Editing a nanobody against a RelE/StbE family toxin

The starting design is a nanobody that sits across the helices and N-terminal strand of its target, a RelE/StbE family addiction module toxin from Desulfuromonadia. Every structure here is a computer model, and every outcome is a prediction rather than a measurement.

Target sequence: MRVEWTTGAQRNLDSIERYIARDNPTAAAKTVLKIVKRTFSQLSTQPSSGKPGRIDGTRELIFTEFPYIVIYTVRQDAVFILRVFHTSQCLENLPEQ

Starting nanobody: QVQLQESGGGLVQAGGSLRLSCKASGILSNILFLTWYRQAPGKERELVALITRRGYTLTVDSVKGRFTISRDNVQNTVYLEMNNLKPEDTAVYYCNALKFRGQEEYWGQGTQVTVSS

Predicted structure:
């Protein structure tokens, strides 16, 4: 199944990258690579493996090995990644698009 | 839809330097990573260095301090500057692009680097 990253999710990855890179540019690259590869490996084969999300129509993929949550939806034959957040962040709103 | 063409490989003495180039063409939007891999005879292909959309880099420990990845966005070219080369760096070097859309990977044909002792 295709995995598509929305503009909002891409901005989330950019923000994560910038935040980590202030102290460790190599770790920033490594973290973004890990998020992207792990999200693809899980959701391309098991799109329903995330739990029902806090917001209607979404699902949440939570990884045991690193502190990020991926918020996604499944539409037709593709997974759409909506947001990526650090587990310590409080989710107030998802983007409408 | 992305074409990658490597150049700059060749034969070099141990301790020498080479700069590899990878020219990208086609539909270049939404490229997440540009990466150098290498494959030595009888071994699996391995990541060497990666550069993100924002320009942050990752190099593997075996080449840290010797290899540097960089990018020229005007020419759509990625470079691998290789210094203090060792015989164990002998491999075919491949350029790779990973796109956000479908997480599709695109590969170049490879360029041979041979380091003589």

Numbering runs sequentially along each chain, without an antibody scheme. The binder's Leu32 and Phe33 (CDR1) and Leu50 (CDR2) cover a hydrophobic patch formed by target Val32, Leu33 and Val36. Other CDR2 residues face the helix bearing target Asp14, Glu17 and Arg18. In CDR3, Phe100 rests on target Trp5, Gln10 and Leu13, while the following residues reach target Val3, Lys37 and Phe40. This design is the first parent, the running best against which edits are judged.

What does p.Gln103Ile in CDR3 do?

Result: Predicted affinity decreases sharply. Gln103 hydrogen-bonds to target Trp5 and the Val36 backbone and lies against Phe40. With isoleucine, the binder cannot be placed reliably, so the cause is uncertain, though branching close to the backbone may fit poorly here.

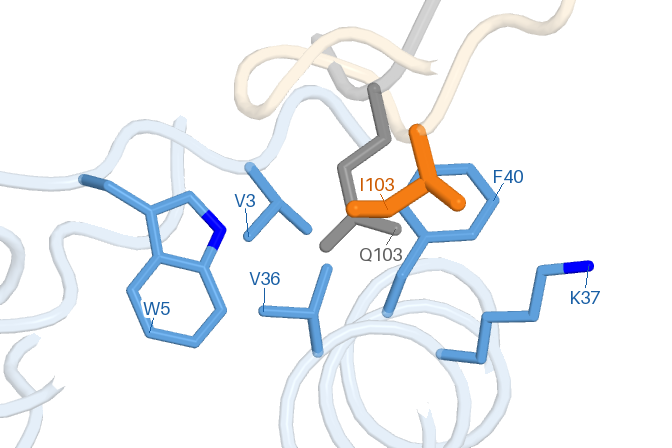
The p.Gln103Ile edit near target Trp5, Val36 and Phe40, with the old side chain gray, the new one orange and target residues blue. Only one of the repeated predictions is pictured each time, with dashes for its possible hydrogen bonds; some don't hold up in repeat predictions, and the text doesn't count them.

How does p.Glu105Asp, also in CDR3, fare?

Result: It is predicted to impair binding. Glu105 forms a salt bridge with target Lys37. Aspartate keeps the charge with less reach, but there is no dependable structure to show whether that matters.

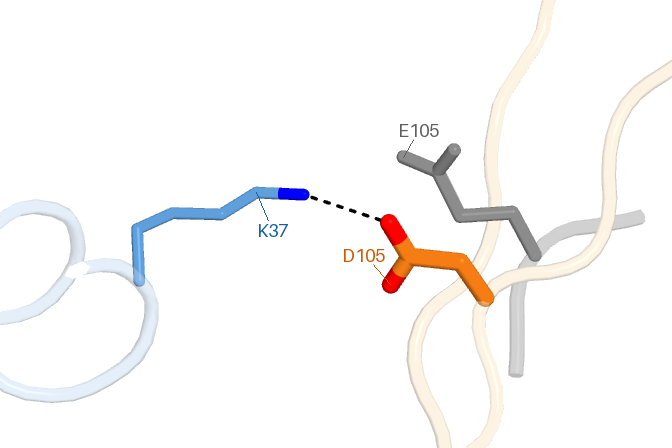
The p.Glu105Asp edit beside target Lys37.

What follows from p.Leu98Asp at the base of CDR3?

Result: The design is far less likely to bind, by the model. Leu98 only grazes target Val36 and Lys37, and the new design's placement is uncertain. Such light contacts do not explain the loss; leucine may support the loop itself.

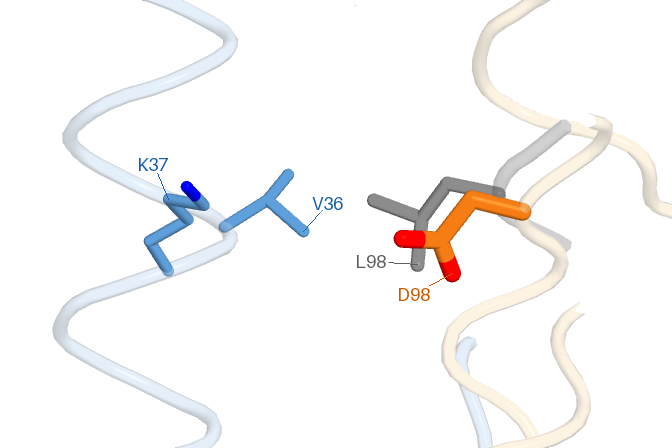
The p.Leu98Asp edit with target Val36 and Lys37.

What happens when p.Arg101Asn, p.Gly102Ile and p.Glu105Leu are combined?

Result: Together they are predicted to destabilize the complex. In the parent, Arg101 brushes target Val3 and Glu4, Gly102 makes a backbone hydrogen bond with target Val3, and Glu105 pairs with target Lys37. The altered CDR3 yields no trustworthy arrangement, and no single edit can be blamed.

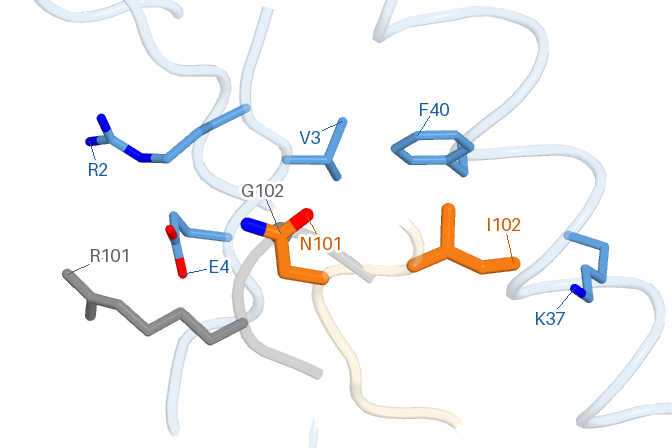
The p.Gly102Ile and p.Arg101Asn edits, laid onto the parent's pose, near target Arg2, Val3 and Glu4.

How do p.Thr52Arg, p.Arg54Tyr and p.Tyr56Leu in CDR2 fare together?

Result: The set is predicted to be very harmful. All three original residues touch target Glu17, Thr52 through a hydrogen bond, and Tyr56 also covers target Ala21 and Pro25. The new contacts cannot be assigned with confidence. Crowding at position 52 is one possibility, but the edits are not separated.

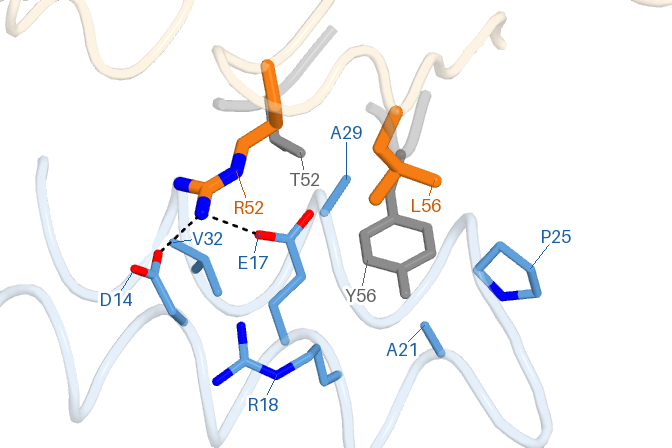
The p.Tyr56Leu and p.Thr52Arg edits around target Glu17, Ala21, Pro25 and Ala29.

What is the effect of p.Leu32Tyr in CDR1?

Result: Predicted affinity is about the same, and the parent stays. Leucine contacts target Val36, whereas tyrosine lies against target Val32 and hydrogen-bonds to Glu17. The exchange appears roughly even.

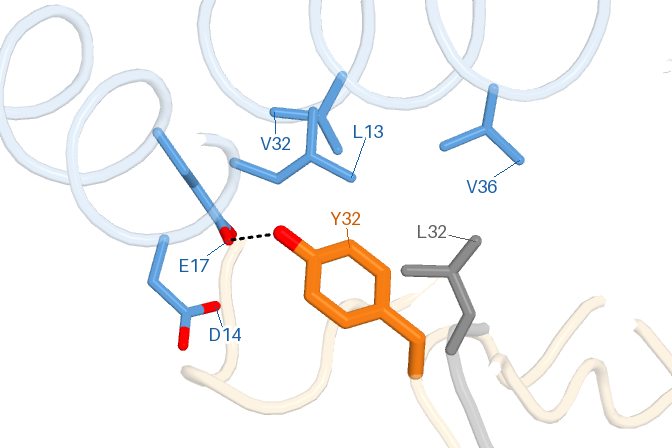
The p.Leu32Tyr edit among target Glu17, Val32 and Val36.

What does p.Arg54Leu in CDR2 do?

Result: Predicted affinity increases greatly, and this design becomes the parent. Arg54 lies against target Asp14 and Glu17 but brings its positive charge close to target Arg18. Leucine packs against all three. Removing the repulsion while keeping the packing probably explains the gain, which comes even though binder Arg53 loses its hydrogen bond to target Gln10.

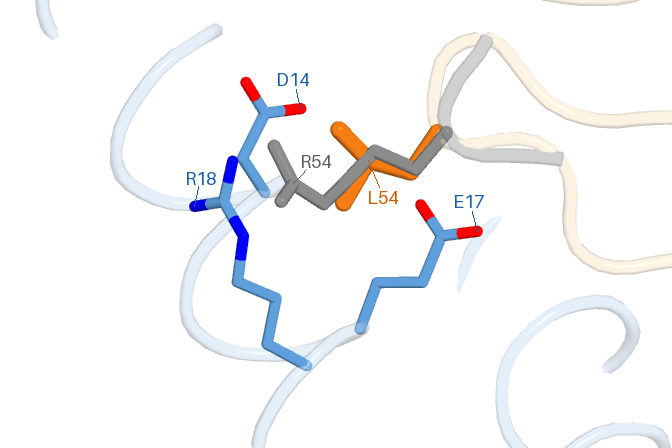
The p.Arg54Leu edit with target Asp14, Glu17 and Arg18.

With Leu54 in place, how does p.Gln103Tyr fare?

Result: It is predicted to improve binding and is carried forward. In this parent, Gln103 simply rests on target Phe40. Tyrosine covers target Val36 as well and hydrogen-bonds to Lys37, suggesting that its ring suits this hydrophobic surface with a polar edge. Binder Arg101 also gains a backbone hydrogen bond with target Trp5.

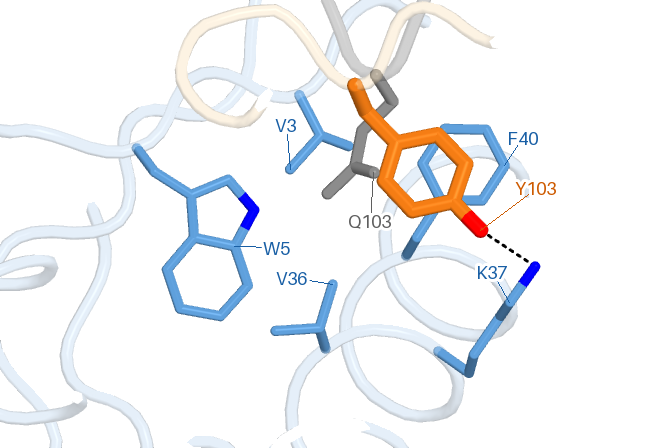
The p.Gln103Tyr edit near target Val36, Lys37 and Phe40.

What comes of combining p.Tyr56His, p.Gly102Arg and p.Tyr103Leu?

Result: The combination is predicted to stabilize the complex, and all three join Leu54 in the parent. His56 keeps tyrosine's packing against target Glu17, Ala21 and Pro25 and adds a hydrogen bond to Glu17. Where Gly102 hardly meets the target strand, Arg102 packs along it and forms a salt bridge with Glu4, despite the like charge of target Arg2. Leu103 keeps target Val36 and Phe40, adds Trp5 and gives up the bond to Lys37.

Elsewhere, binder Arg101 settles against target Glu4 and Trp5, while binder Glu105 loses its salt bridge. Closer contact with the strand may contribute, but the credit belongs to the set.

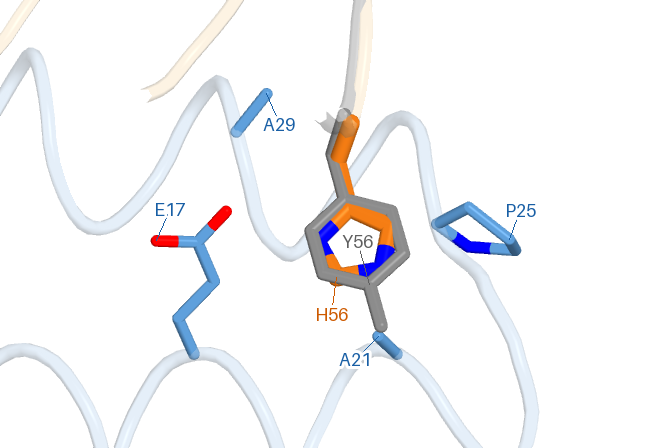
The p.Tyr56His edit beside target Glu17, Ala21 and Pro25.

How does this parent respond to p.Thr52Tyr?

Result: Predicted affinity decreases. Thr52 hydrogen-bonds to target Glu17 and touches Ala29. Tyrosine still touches Glu17 but bonds to target Asp14 instead and trades Ala29 for Val32. Binder Leu54 loses contact with target Glu17, as does binder Arg101 with target Glu4. The ring may be too bulky for this site.

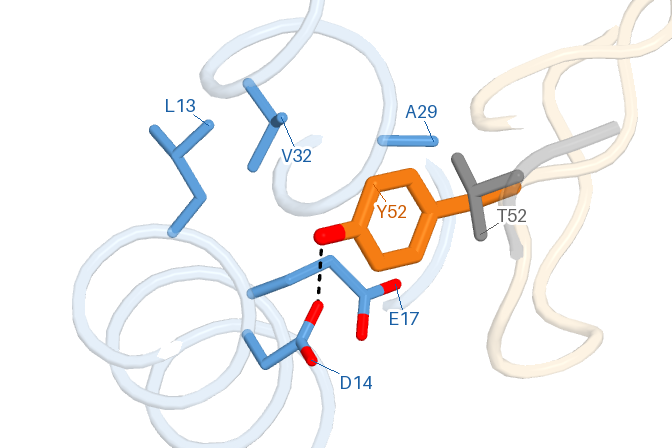
The p.Thr52Tyr edit among target Asp14, Glu17, Ala29 and Val32.

What does p.Leu98Tyr do?

Result: By the model, the design is less likely to bind. Leu98 just skims target Val36, while tyrosine packs against target Lys37 and hydrogen-bonds to it. However, binder Arg101 loses its packing against target Glu4 and Trp5, so the larger residue may shift CDR3.

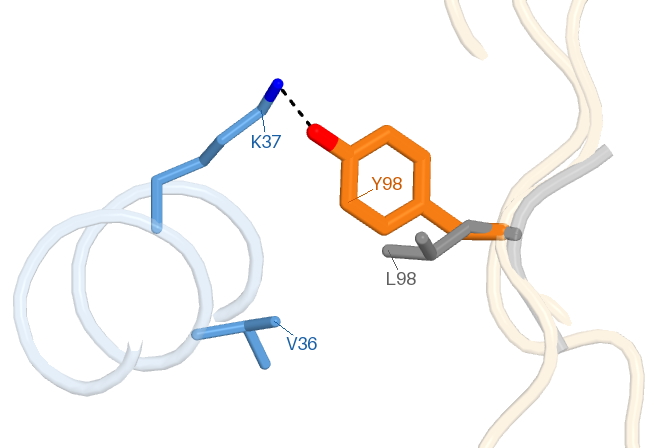
The p.Leu98Tyr edit with target Val36 and Lys37.

What happens with p.Arg101Gly?

Result: The edit is predicted to be harmless, with no clear gain, and is not kept. Glycine gives up packing against target Glu4 and Trp5 and a hydrogen bond to Thr7, yet retains the backbone bond with Trp5. The side chain seems dispensable, so its lost packing is unlikely to explain other designs' losses alone.

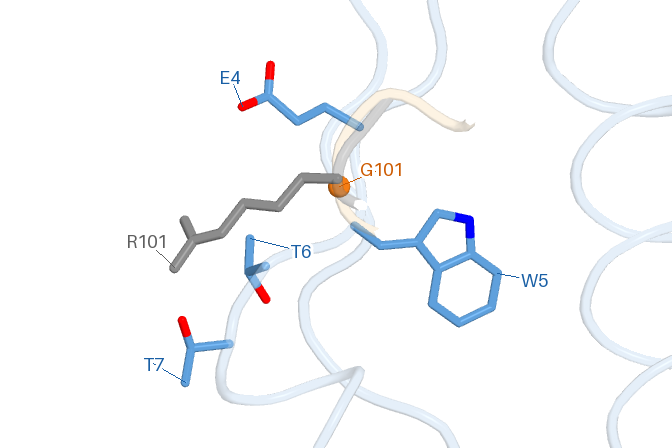
The p.Arg101Gly edit alongside target Glu4, Trp5 and Thr7.

How does p.Phe33Ile in CDR1 fare?

Result: It is predicted to be harmful. Phe33 spans target Val32 and Leu33, but isoleucine reaches only Leu33. Binder Arg101 also loses packing, although the salt bridge from binder Glu105 to target Lys37 returns. Poorer coverage of the hydrophobic patch is a plausible cause.

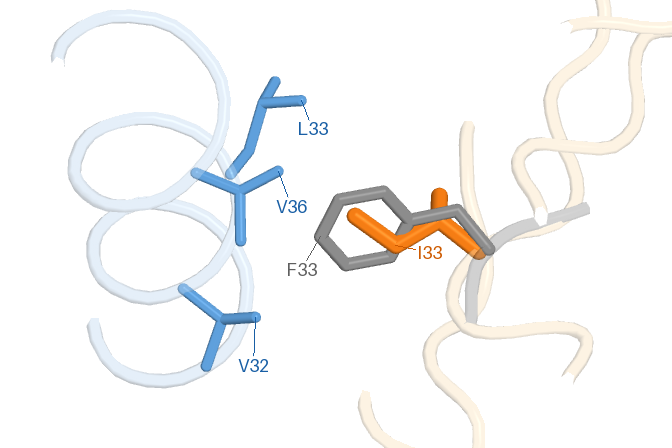
The p.Phe33Ile edit near target Val32, Leu33 and Val36.

What is the effect of p.Leu58Phe in CDR2?

Result: Predicted binding is essentially unchanged, so the parent stands. Leucine rests on target Lys30, and phenylalanine reaches target Leu33 too, while binder Arg101 loses its packing against target Trp5. The larger side chain brings no evident net benefit.

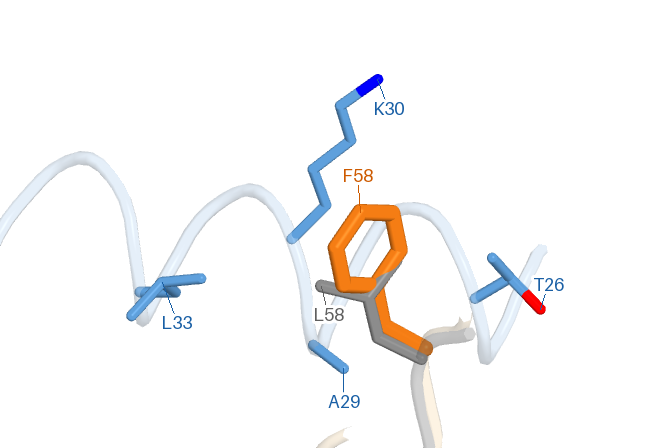
The p.Leu58Phe edit beside target Lys30 and Leu33.

What follows from p.Arg53His in the same loop?

Result: The design is about as likely to bind, by the model, and Arg53 is retained. A hydrogen bond replaces the salt bridge to target Asp14, and binder Arg101 again loses packing against target Trp5. A polar partner for Asp14 may be enough.

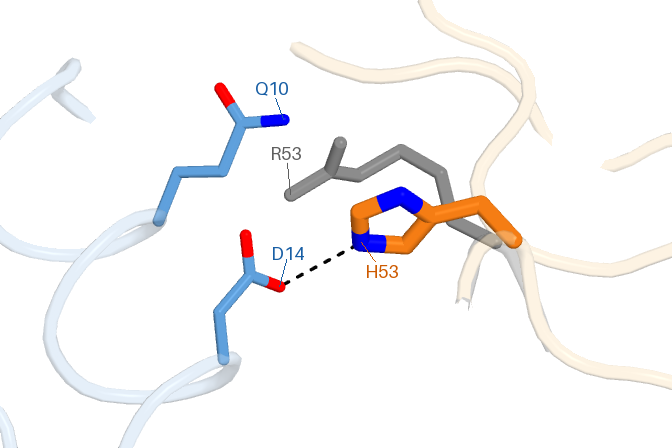
The p.Arg53His edit with target Gln10 and Asp14.

How do p.Leu54Pro, p.Leu98Phe and p.Leu103Phe fare together?

Result: They are predicted to destabilize the complex severely. Pro54 keeps target Glu17 but loses Asp14 and Arg18. Phe98 meets target Val36 more fully, Phe103 adds target Val3 to leucine's contacts, and binder Arg101 loses its packing. Proline may distort CDR2, or the rings may crowd CDR3; this design cannot distinguish the two.

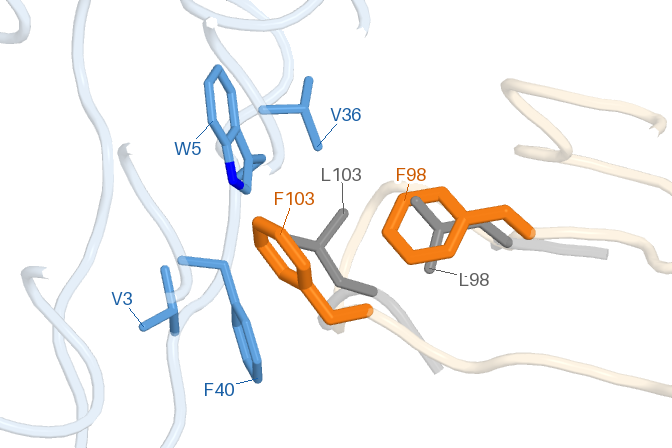
The p.Leu103Phe and p.Leu98Phe edits near target Val3, Trp5, Val36 and Phe40.

The best design overall carries p.Arg54Leu, p.Tyr56His, p.Gly102Arg and p.Gln103Leu relative to the start. Its predicted affinity is far higher, and its interface is modelled with confidence.

Final nanobody: QVQLQESGGGLVQAGGSLRLSCKASGILSNILFLTWYRQAPGKERELVALITRLGHTLTVDSVKGRFTISRDNVQNTVYLEMNNLKPEDTAVYYCNALKFRRLEEYWGQGTQVTVSS

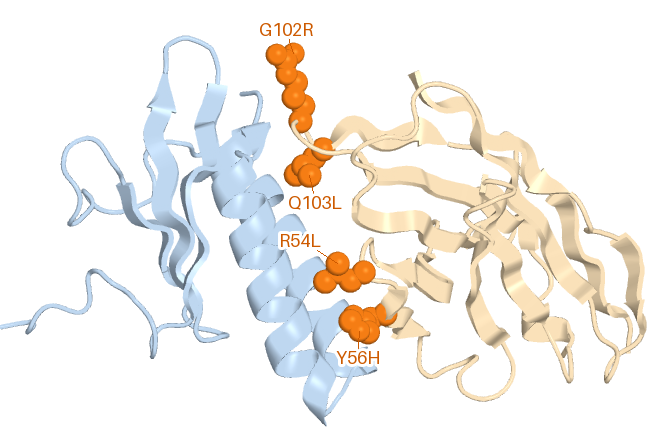
The whole final complex, with the target pale blue, the binder pale orange and side chains that differ from the start as orange spheres.

Against this target, the predictions favor broad hydrophobic coverage. Binder Leu32, Phe33 and Leu50 cover target Val32, Leu33 and Val36, with phenylalanine preferred over isoleucine at binder position 33. Binder Phe100, which is never varied, shares target Trp5 with Leu103, which also reaches target Phe40; tyrosine serves at 103 too.

Along the target's charged helix, they favor a small hydrogen-bonding residue at binder position 52, a polar partner for target Asp14 at 53, and uncharged leucine at 54, the clearest single gain. His56 facing target Glu17 and Arg102 facing target Glu4 are supported only as a set with Leu103. At binder position 101, the backbone appears to matter more than the side chain.

The predictions argue against arginine at binder position 54 beside target Arg18, bulk at 52, isoleucine at 103, aspartate at 105, and acidic or aromatic replacements for Leu98. Added contacts alone do not ensure better predicted binding.